# Side-chain substitutions in an antibody Fv designed against an Arc family protein

The target was an Arc family DNA-binding protein from Vibrionaceae: MSRDIAPFGLRMQSELKEKLEAIAKENKRSLNAEITSRLESTVSQVDELFISAEEAKLLAIESQGRIKERILKKTFRDILMGIEKGLDRVFVDLDDFNLDEMDDPTIDELLAPTEEKLKELGYDFEPNDVSFCIKLIR

The starting binder was an antibody Fv, made of VH and VL: VH: EVQLVQSGAEVKKPGESLKISCKGSGYFYKLTKFGWVRQMPGKGLEWMGIIRPSNGVIRYSPSFQGQVTISADKSITTAYLQWSSLKASDTAMYYCARQFLVWGLQYWGQGTLVTVSS VL: DIVMTQTPLSSPVTLGQPASISCRSSQSLLASSGRTRLSWLQQRPGQPPRLLIYDVSYRLSGVPDRFSGSGAGTDFTLKISRVEAEDVGVYYCMQNVQVPYTFGGGTKVEIK

Backbone model:
């Protein structure tokens, strides 16, 4: 399909190209596929709404796998930022992950890798009023 | 700091209705569930049910299904336990407890003593 | 329903000596995430219950290290390495792997 379309040249800064290449690698697709997907999403949102129920199931499962990794990455990014700021503890806010819309077994699976890594690395952590709290110094 | 404050002790007669409350403080209520636990005089703990206010999901112990109503307000900060018609056998201490998903019933209210007698 | 059976019913202990409380479940407490959802609660006289240990062995912040939990599958143990006067009370195991959540019958720890 795409080989029947004549290529055209696009110039972009090397920094942007490198970011797109990293994102494409993370998404397990070619640079061309990454760029065209992003351009398609900016010109029509209606076409993205027309997916089959089977495609929706696969995308939902894949998104849950990415949520596990995003929670883990956010947690350790927040720890590193807390260390840089000299905090004695870090509060990790999970509100952006919409966990309140999920059932308990799903939430348990999404949080498990982060809890396991914190335990493995010897962190002392607990829930609090805002999110869960990771103690750095005390 | 996390606190659960329950409504005060109640003295009731059989057949009367009652709604007791548990108000929590703190931010992380979207993932938190409120549970109700009965302790009859001199006895152990009995799980009555639990509500996750953020999505309105309620689970009752079979022993309490149809006997009580568990609810929460829309602000997700207050849970309720309600009887439409009290019995003398409902005389007990009633605890609310907050649960973060992975840590069990972590924070407990002070308890509400309900006495039902003629 | 998962039945939780505690032994002993009462554990009178000389001050400074160890105490050991057993909890057995009627079925595995292993969740699909690979975590085992077994908790230990303490209820001091005249007080509400207090969570000590979650997921078999993990102490909450502020719980003394003389408390330890162990076990797997259906058999679990709470140990107090050196009982102090403040440890008097009733201890409950609890599962939260499936609804209805259930408690053990309790074990009273007292100083003799």
């Amino acid at each position: 399909m795409s080989r029947d379309i004549a290529p055209f040249g696009l110039r972009m800064q090397s920094e942007l190209k490198e970011k797109l290449e990293a994102i494409a690698k993370e998404n397990k697709r070619s640079l061309n596929a990454e760029i065209t997907s992003r351009l398609e999403s900016t010109v029509s949102q209606v076409d993205e709404l027309f997916i089959s129920a089977e495609e929706a199931k696969l995308l939902a499962i894949e998104s849950q796998g990415r949520i596990k990794e995003r929670i883990l990455k956010k947690t350790f990014r927040d720890i590193l930022m807390g260390i840089e700021k000299g905090l004695d503890r870090v509060f990790v806010d999970l509100d952006d992950f919409n966990l309140d819309e999920m059932d308990d077994p799903t939430i348990d699976e999404l949080l498990a890798p982060t809890e396991e890594k914190l335990k493995e690395l010897g962190y002392d952590f607990e829930p609090n009023d805002v999110s869960f709290c990771i103690k750095l110094i005390r | 700091e996390v606190q659960l404050v329950q409504s005060g002790a109640e003295v009731k007669k059989p057949g009367e209705s009652l709604k007791i409350s548990c108000k929590g403080s703190g931010y992380f209520y979207k993932l938190t569930k409120f549970g109700w636990v009965r302790q009859m005089p001199g006895k152990g703990l009995e799980w009555m049910g639990i509500i996750r206010p953020s999505n309105g999901v309620i689970r009752y112990s079979p022993s309490f299904q149809g006997q009580v109503t568990i609810s929460a307000d829309k602000s997700i900060t207050t849970a309720y336990l309600q009887w439409s018609s009290l019995k003398a056998s409902d005389t007990a201490m009633y605890y609310c407890a907050r649960q973060f998903l992975v840590w069990g019933l972590q924070y407990w209210g002070q308890g509400t003593l309900v006495t039902v007698s003629s | 329903d998962i039945v939780m059976t505690q032994t002993p019913l009462s554990s009178p202990v000389t001050l400074g000596q160890p105490a050991s409380i057993s909890c057995r479940s009627s079925q595995s407490l292993l969740a699909s995430s690979g975590r085992t959802r077994l908790s230990w609660l303490q209820q001091r006289p005249g007080q509400p219950p207090r969570l000590l240990i979650y997921d078999v062995s993990y102490r909450l912040s502020g719980v003394p290290d003389r408390f330890s939990g162990s076990g797997a599958g259906t058999d679990f143990t709470l140990k107090i390495s050196r009982v102090e006067a403040e440890d008097v009370g009733v201890y409950y195991c609890m599962q939260n792997v499936q609804v209805p959540y259930t408690f053990g019958g309790g074990t009273k720890v007292e100083i003799k």

The site was strongly acidic. Its helical part presented Asp100, Asp104, Asp108 and Glu115, along with hydrophobic Ile107 and Leu111 and basic Lys119. A neighbouring strand and loop contributed the stretch from Asp124 to Phe132. VH reached across both parts, while VL lay mainly along the helical one.

Binder residues carry the prefix VH or VL, and all others belong to the target. Numbering is sequential along each chain. Each mutant was built from and compared with the incumbent, the best design up to that point. All structures and effects on binding described here were computed predictions, not laboratory measurements.

## 1. VH Trp103Gly

The VH Trp103Gly mutant ranked about the same as the starting design, which remained the incumbent. In CDR-H3, the tryptophan had rested against target Pro127 and Phe132, whereas glycine only grazed Asn128. The pose shifted, bringing VH Phe100 against target Asp129 and VL Leu60 against Pro127. These new contacts may have offset the loss of the large ring.

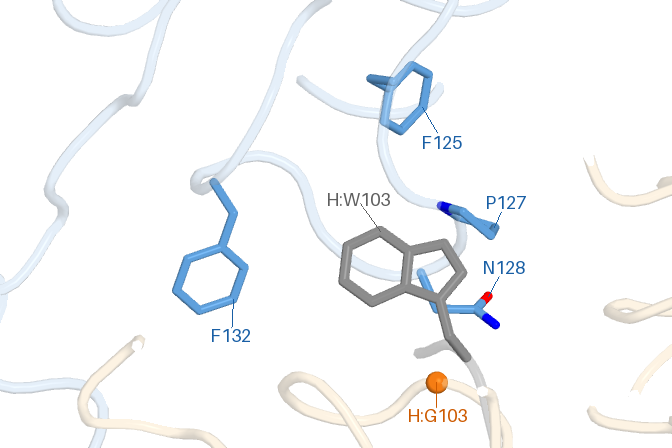
VH Trp103Gly is shown with the old side chain in gray, the new residue in orange, and target Phe125, Pro127, Asn128 and Phe132 in blue. Here and below, any dashes link polar atoms that lie close in one sampled model; the text goes by what most predictions agree on, which may be fewer bonds.

## 2. VH Phe28Tyr

Predicted affinity held roughly steady with VH Phe28Tyr, and the substitution was not kept. This CDR-H1 phenylalanine had only brushed target Asp129, and tyrosine made no lasting contact. The added hydroxyl apparently had little to act on, although VH Arg98 gained a salt bridge to Asp129.

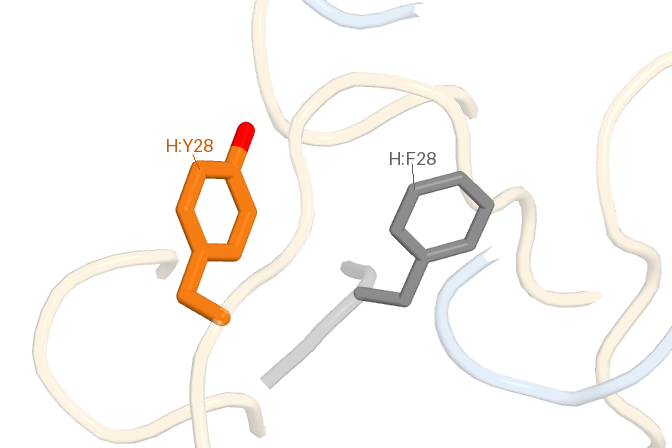
VH Phe28Tyr is shown with the old binder laid onto the new pose and no target residue close enough to draw.

## 3. VL Arg37His

With VL Arg37His, the design ranked far better and became the incumbent. The CDR-L1 arginine had formed a salt bridge with target Asp108; histidine hydrogen-bonded to that residue and also sat snugly against it. The pose shifted, so that VH Lys30 and VH Leu31 reached target Val130, and VL Asp55 no longer lay near the like charge of Glu115. The shorter side chain may have let the whole Fv settle more favorably.

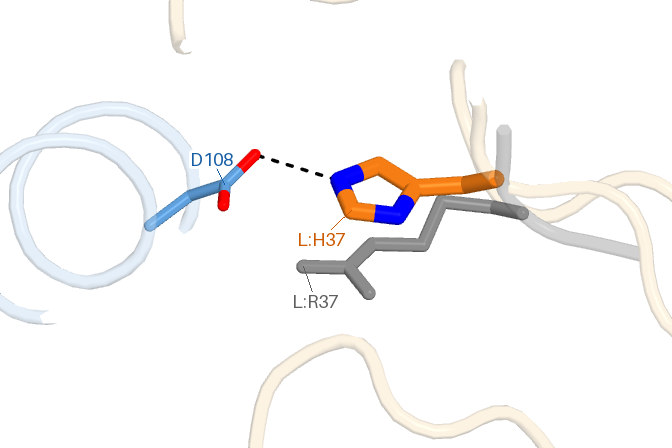
VL Arg37His is shown beside target Asp108.

## 4. VL Asp55Asn

Predicted affinity fell with VL Asp55Asn, so the incumbent stood. In CDR-L2, the aspartate had formed a salt bridge with target Lys119 despite lying near Glu116. Asparagine, similar in size but neutral, lost the bridge and only skimmed Glu115. The attraction to lysine seems to have outweighed the nearby repulsion.

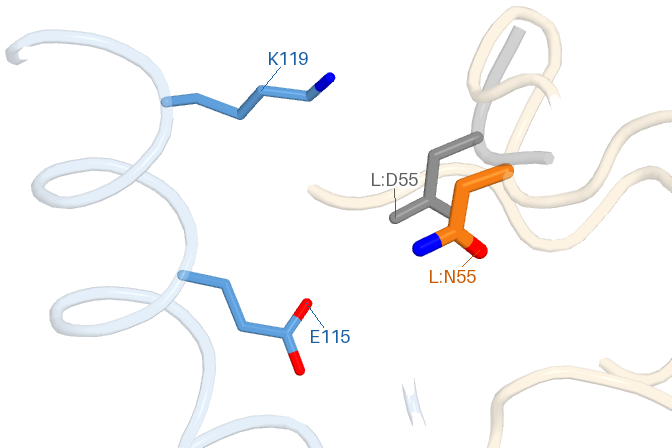
VL Asp55Asn is shown with target Glu115 and Lys119.

## 5. VH Arg52Ile and VL His37Val

The mutant combining VH Arg52Ile and VL His37Val ranked worse and was dropped. The CDR-H2 arginine had hydrogen-bonded to the backbone of target Asp100 and Met102 and paired with Asp104; isoleucine scarcely reached Asp100. Valine lost the histidine's hold on Asp108, and the pose shifted. Neither aliphatic side chain could donate a hydrogen bond, a plausible cost here, but their effects could not be separated.

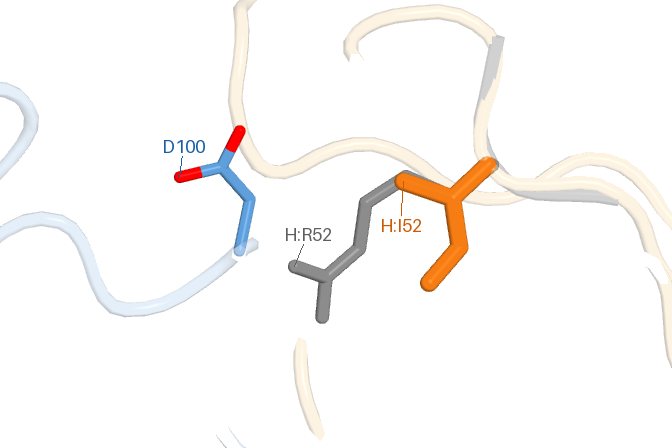
VH Arg52Ile is shown near target Asp100, with the old binder laid onto the new pose.

## 6. VH Tyr29Leu and VH Leu101Tyr

Together, VH Tyr29Leu and VH Leu101Tyr raised predicted affinity, and both were carried forward. In CDR-H3, the new tyrosine kept the leucine's contacts with target Ile107 and Leu111 and added a hydrogen bond to Glu115. A ring tipped with a hydroxyl plausibly suited this hydrophobic patch with an acidic edge.

In CDR-H1, the old tyrosine had leaned on target Asn128 and Asp129. Its leucine replacement only grazed Asp129, while VH Thr32 gained hydrogen bonds to that residue. Neither substitution could be credited alone.

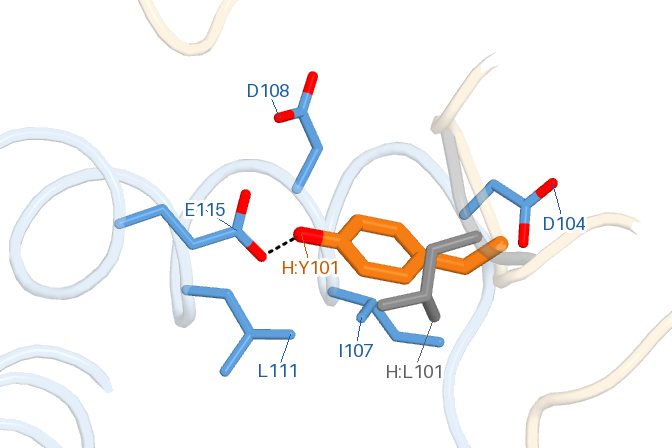
VH Leu101Tyr is shown among target Asp104, Ile107, Asp108, Leu111 and Glu115.

## 7. VL Ser61Arg

VL Ser61Arg left the ranking essentially unchanged and was not adopted. The CDR-L2 serine had hydrogen-bonded to target Asp124 and Lys135. Arginine formed a salt bridge with Asp124 but also lay against the positively charged Lys135, so attraction and repulsion may have cancelled.

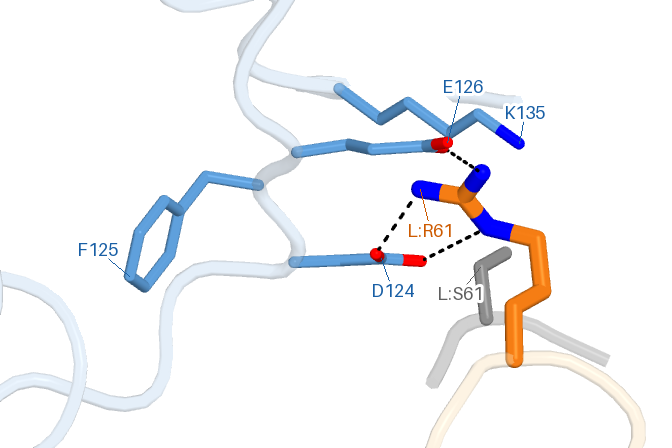
VL Ser61Arg is shown with target Asp124, Phe125, Glu126 and Lys135.

## 8. VH Arg98Tyr

The VH Arg98Tyr mutant was expected to bind about as well as the incumbent, which stayed. At this position at the base of CDR-H3, neither arginine nor tyrosine engaged the target consistently. That probably explained why removing a positive charge mattered so little, even against an acidic site.

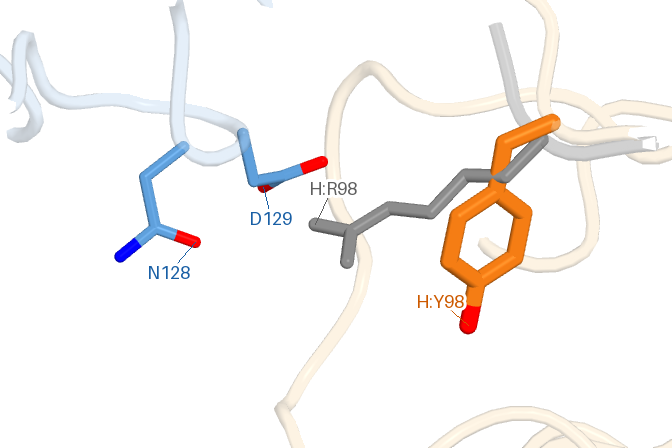
VH Arg98Tyr is shown with target Asn128 and Asp129.

## 9. VH Tyr107His and VL Asp55Tyr

Pairing VH Tyr107His with VL Asp55Tyr gave a weaker predicted binder, and neither was kept. In CDR-H3, histidine lost the tyrosine's hydrogen bond to target Glu126. In VL, the new tyrosine gave up the salt bridge to Lys119 for glancing contact with Asp108 and Glu115. VH Thr32 also lost its bonds to Asp129. The result agreed with mutant 4, although either substitution could have contributed.

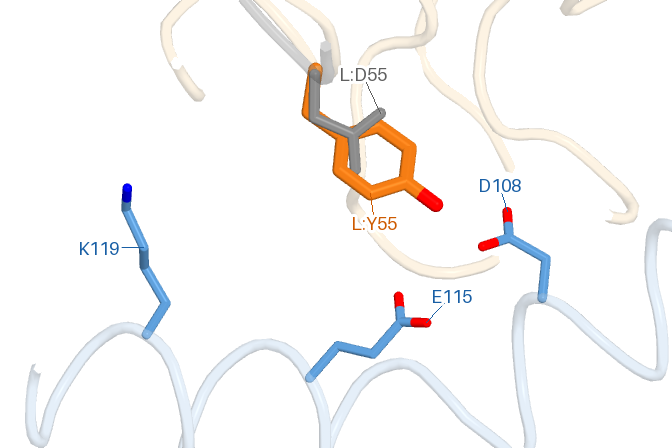
VL Asp55Tyr is shown with target Asp108, Glu115 and Lys119.

## 10. VH Leu31Ile

VH Leu31Ile ranked worse, and leucine stayed. Isoleucine preserved this CDR-H1 position's contacts with target Leu99, Asp100, Asp129 and Val130, and even reached Ile107. However, VH Thr32 lost its hydrogen bonds to Asp129, and VH Val102 left Asp104. Branching closer to the backbone may have disturbed the neighbours, making a seemingly conservative exchange costly.

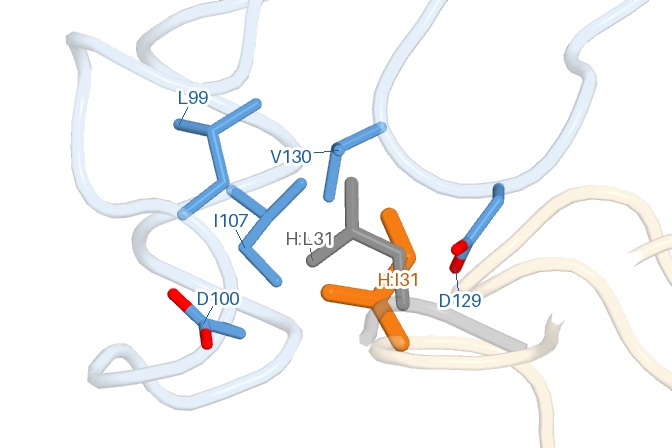
VH Leu31Ile is shown among target Leu99, Asp100, Ile107, Asp129 and Val130.

## 11. VH Leu31Val and VH Arg52His

With VH Leu31Val and VH Arg52His, predicted affinity fell and the incumbent was retained. Valine held none of the leucine's contacts around target Leu99 and Asp129. Histidine hardly reached Asp104, losing the arginine's salt bridge there and its bond to the Met102 backbone. Both replacements may have been too short, and valine shared isoleucine's early branching, but the pair isolated neither effect.

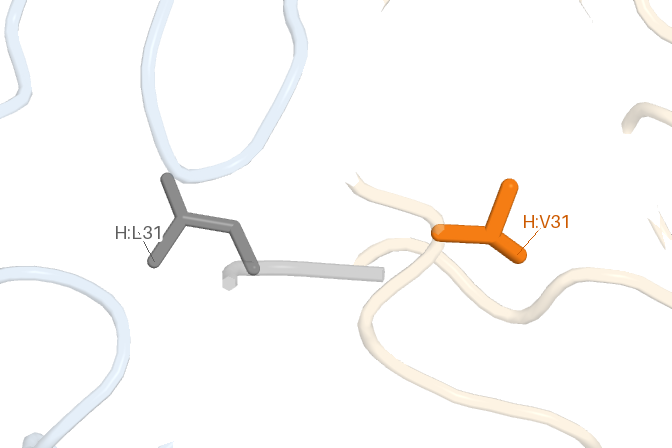
VH Leu31Val is shown with the old binder laid onto the new pose and no target residue near enough to draw.

## 12. VH Lys33Phe

The VH Lys33Phe mutant was expected to be a weaker binder and was set aside. The CDR-H1 lysine had formed a salt bridge with target Asp104, whereas phenylalanine merely lay against it. VH Val102 also lost contact with that aspartate. Covering a carboxylate with a nonpolar ring was probably a poor exchange for balancing its charge.

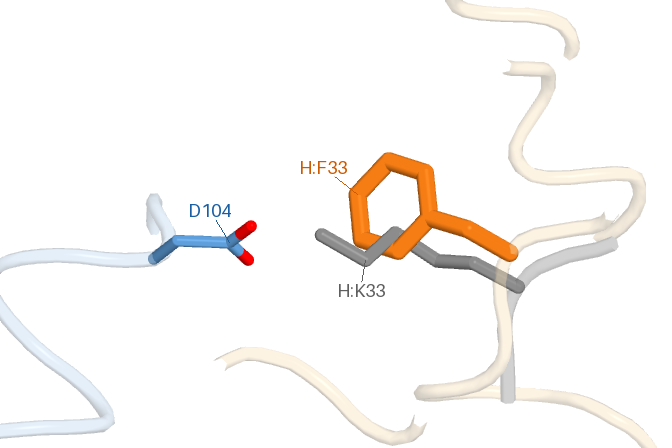
VH Lys33Phe is shown beside target Asp104.

## 13. VH Tyr101Lys

VH Tyr101Lys lowered predicted affinity, so tyrosine remained. Lysine lay along target Ile107 and Asp108 without forming a salt bridge, and it lost the tyrosine's contact with Leu111 and hydrogen bond to Glu115. VH Trp103 also let go of Glu115. Here, shape and a well-placed hydroxyl appeared to count for more than positive charge.

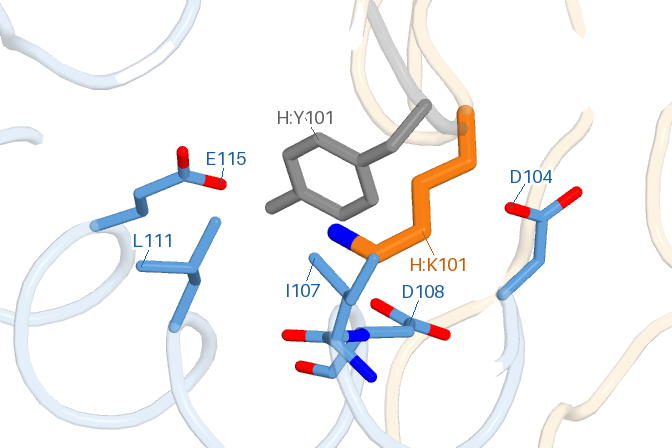
VH Tyr101Lys is shown among target Asp104, Ile107, Asp108, Leu111 and Glu115.

## 14. VH Thr32Pro

The design carrying VH Thr32Pro ranked worse and was discarded. Threonine had hydrogen-bonded to target Asp129 through both backbone and side chain; proline made only faint contact. Nearby, VH Lys30 lost its backbone bond to Asp129, and VH Leu31 left Leu99 and Asp100. Rigid, and lacking both an amide hydrogen and a hydroxyl, proline probably disrupted this stretch of CDR-H1.

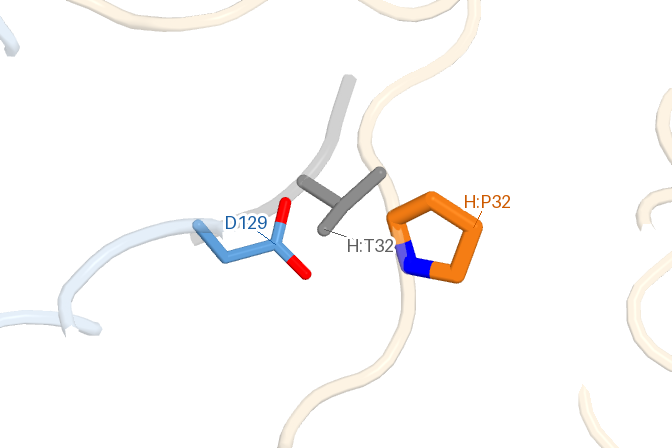
VH Thr32Pro is shown beside target Asp129.

## 15. VH Val102Leu

Predicted affinity rose with VH Val102Leu, and this mutant became the incumbent. Both side chains rested on target Asp104 and Asp108, so the position's own contacts did not explain the gain. Elsewhere in CDR-H3, VH Tyr101 settled against Asp104 and VH Tyr107 against Glu126, perhaps reflecting a better loop fit. There were losses too, including the salt bridge from VH Arg52 to Asp104 and the hydrogen bond from VH Trp103 to Glu115.

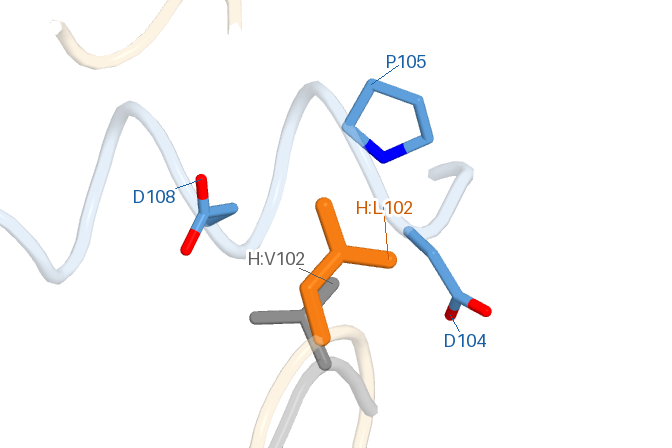
VH Val102Leu is shown with target Asp104, Pro105 and Asp108.

## 16. VL Tyr58Glu

VL Tyr58Glu ranked worse and was not carried forward. In CDR-L2, glutamate lay against target Lys119 as tyrosine had, but formed no salt bridge. The contacts offered no clear explanation. Possibly the ring made a better surface for the lysine, or the added negative charge was unwelcome near target Glu116.

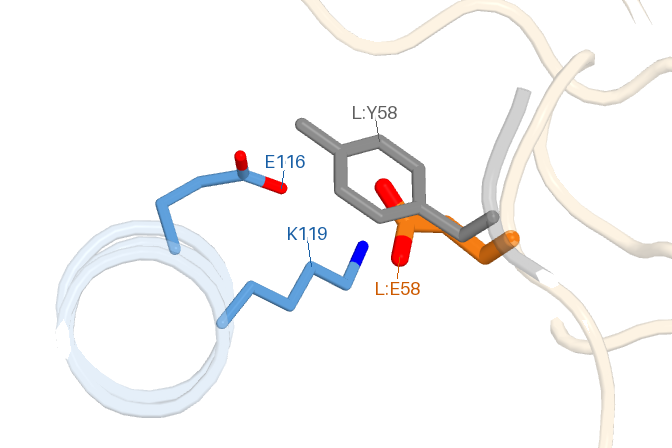
VL Tyr58Glu is shown with target Glu116 and Lys119.

## 17. VH Tyr101Pro and VH Trp103Ala

The mutant with VH Tyr101Pro and VH Trp103Ala was expected to be a far weaker binder, and the incumbent stood. Proline kept contact with target Asp104 but lost Ile107, Leu111, Pro127 and the hydrogen bond to Glu115. Alanine kept Pro127 but lost Glu115, Phe125 and Glu126. Removing both rings probably hollowed out the interface between helix and strand. The substitutions were not separated, and mutant 1 had tolerated losing the tryptophan in an earlier background.

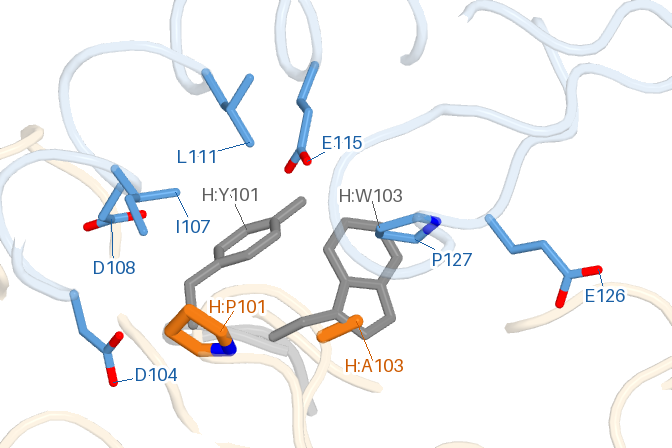
VH Tyr101Pro and VH Trp103Ala are shown with target Asp104, Ile107, Asp108, Leu111, Glu115, Glu126 and Pro127.

## The final design

Mutant 15 was the best overall and ranked far better than the start, with a confidently predicted interface. It carried VL Arg37His, VH Tyr29Leu, VH Leu101Tyr and VH Val102Leu.

Its sequence was: VH: EVQLVQSGAEVKKPGESLKISCKGSGYFLKLTKFGWVRQMPGKGLEWMGIIRPSNGVIRYSPSFQGQVTISADKSITTAYLQWSSLKASDTAMYYCARQFYLWGLQYWGQGTLVTVSS VL: DIVMTQTPLSSPVTLGQPASISCRSSQSLLASSGRTHLSWLQQRPGQPPRLLIYDVSYRLSGVPDRFSGSGAGTDFTLKISRVEAEDVGVYYCMQNVQVPYTFGGGTKVEIK

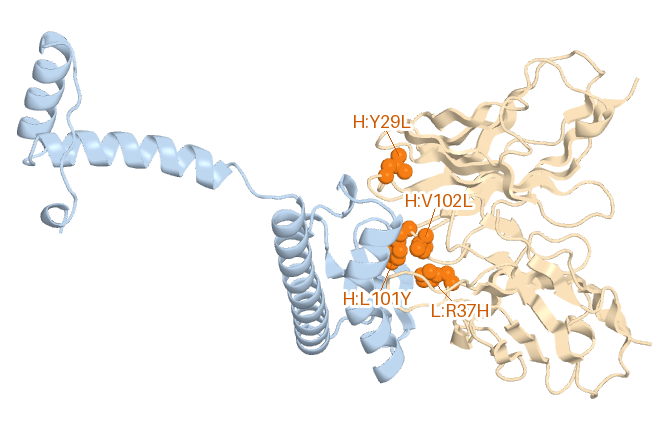
The final complex is shown with the target in pale blue, the binder in pale orange, and the side chains that differ from the start as orange spheres.

## What this target wants from a binder

The predictions favored a bulky CDR-H3 spanning helix and strand: VH Tyr101 over target Ile107 and Leu111 with a hydrogen bond to Glu115, and VH Leu102 against Asp104 and Asp108. VH Trp103 covered the strand, although its individual value remained uncertain. In CDR-H1, they favored VH Leu31 and VH Thr32 holding the loop around target Asp129.

Polar side chains were favored where they had a specific partner: VL His37 with target Asp108, VH Lys33 with Asp104, and VL Asp55 with Lys119, alongside the aromatic VL Tyr58. Keeping VH Arg52 and VH Tyr107 also looked prudent, though they were changed only in double mutants.

The predictions argued against isoleucine at VH 31, proline at VH 32, glutamate at VL 58, neutralizing VH 33 or VL 55, and stripping the rings from VH 101 and VH 103 together. Acidic as the site was, added positive charge did not help at VL 61 and hurt at VH 101, so the predictions favored matching each side chain to its immediate neighbours on the target.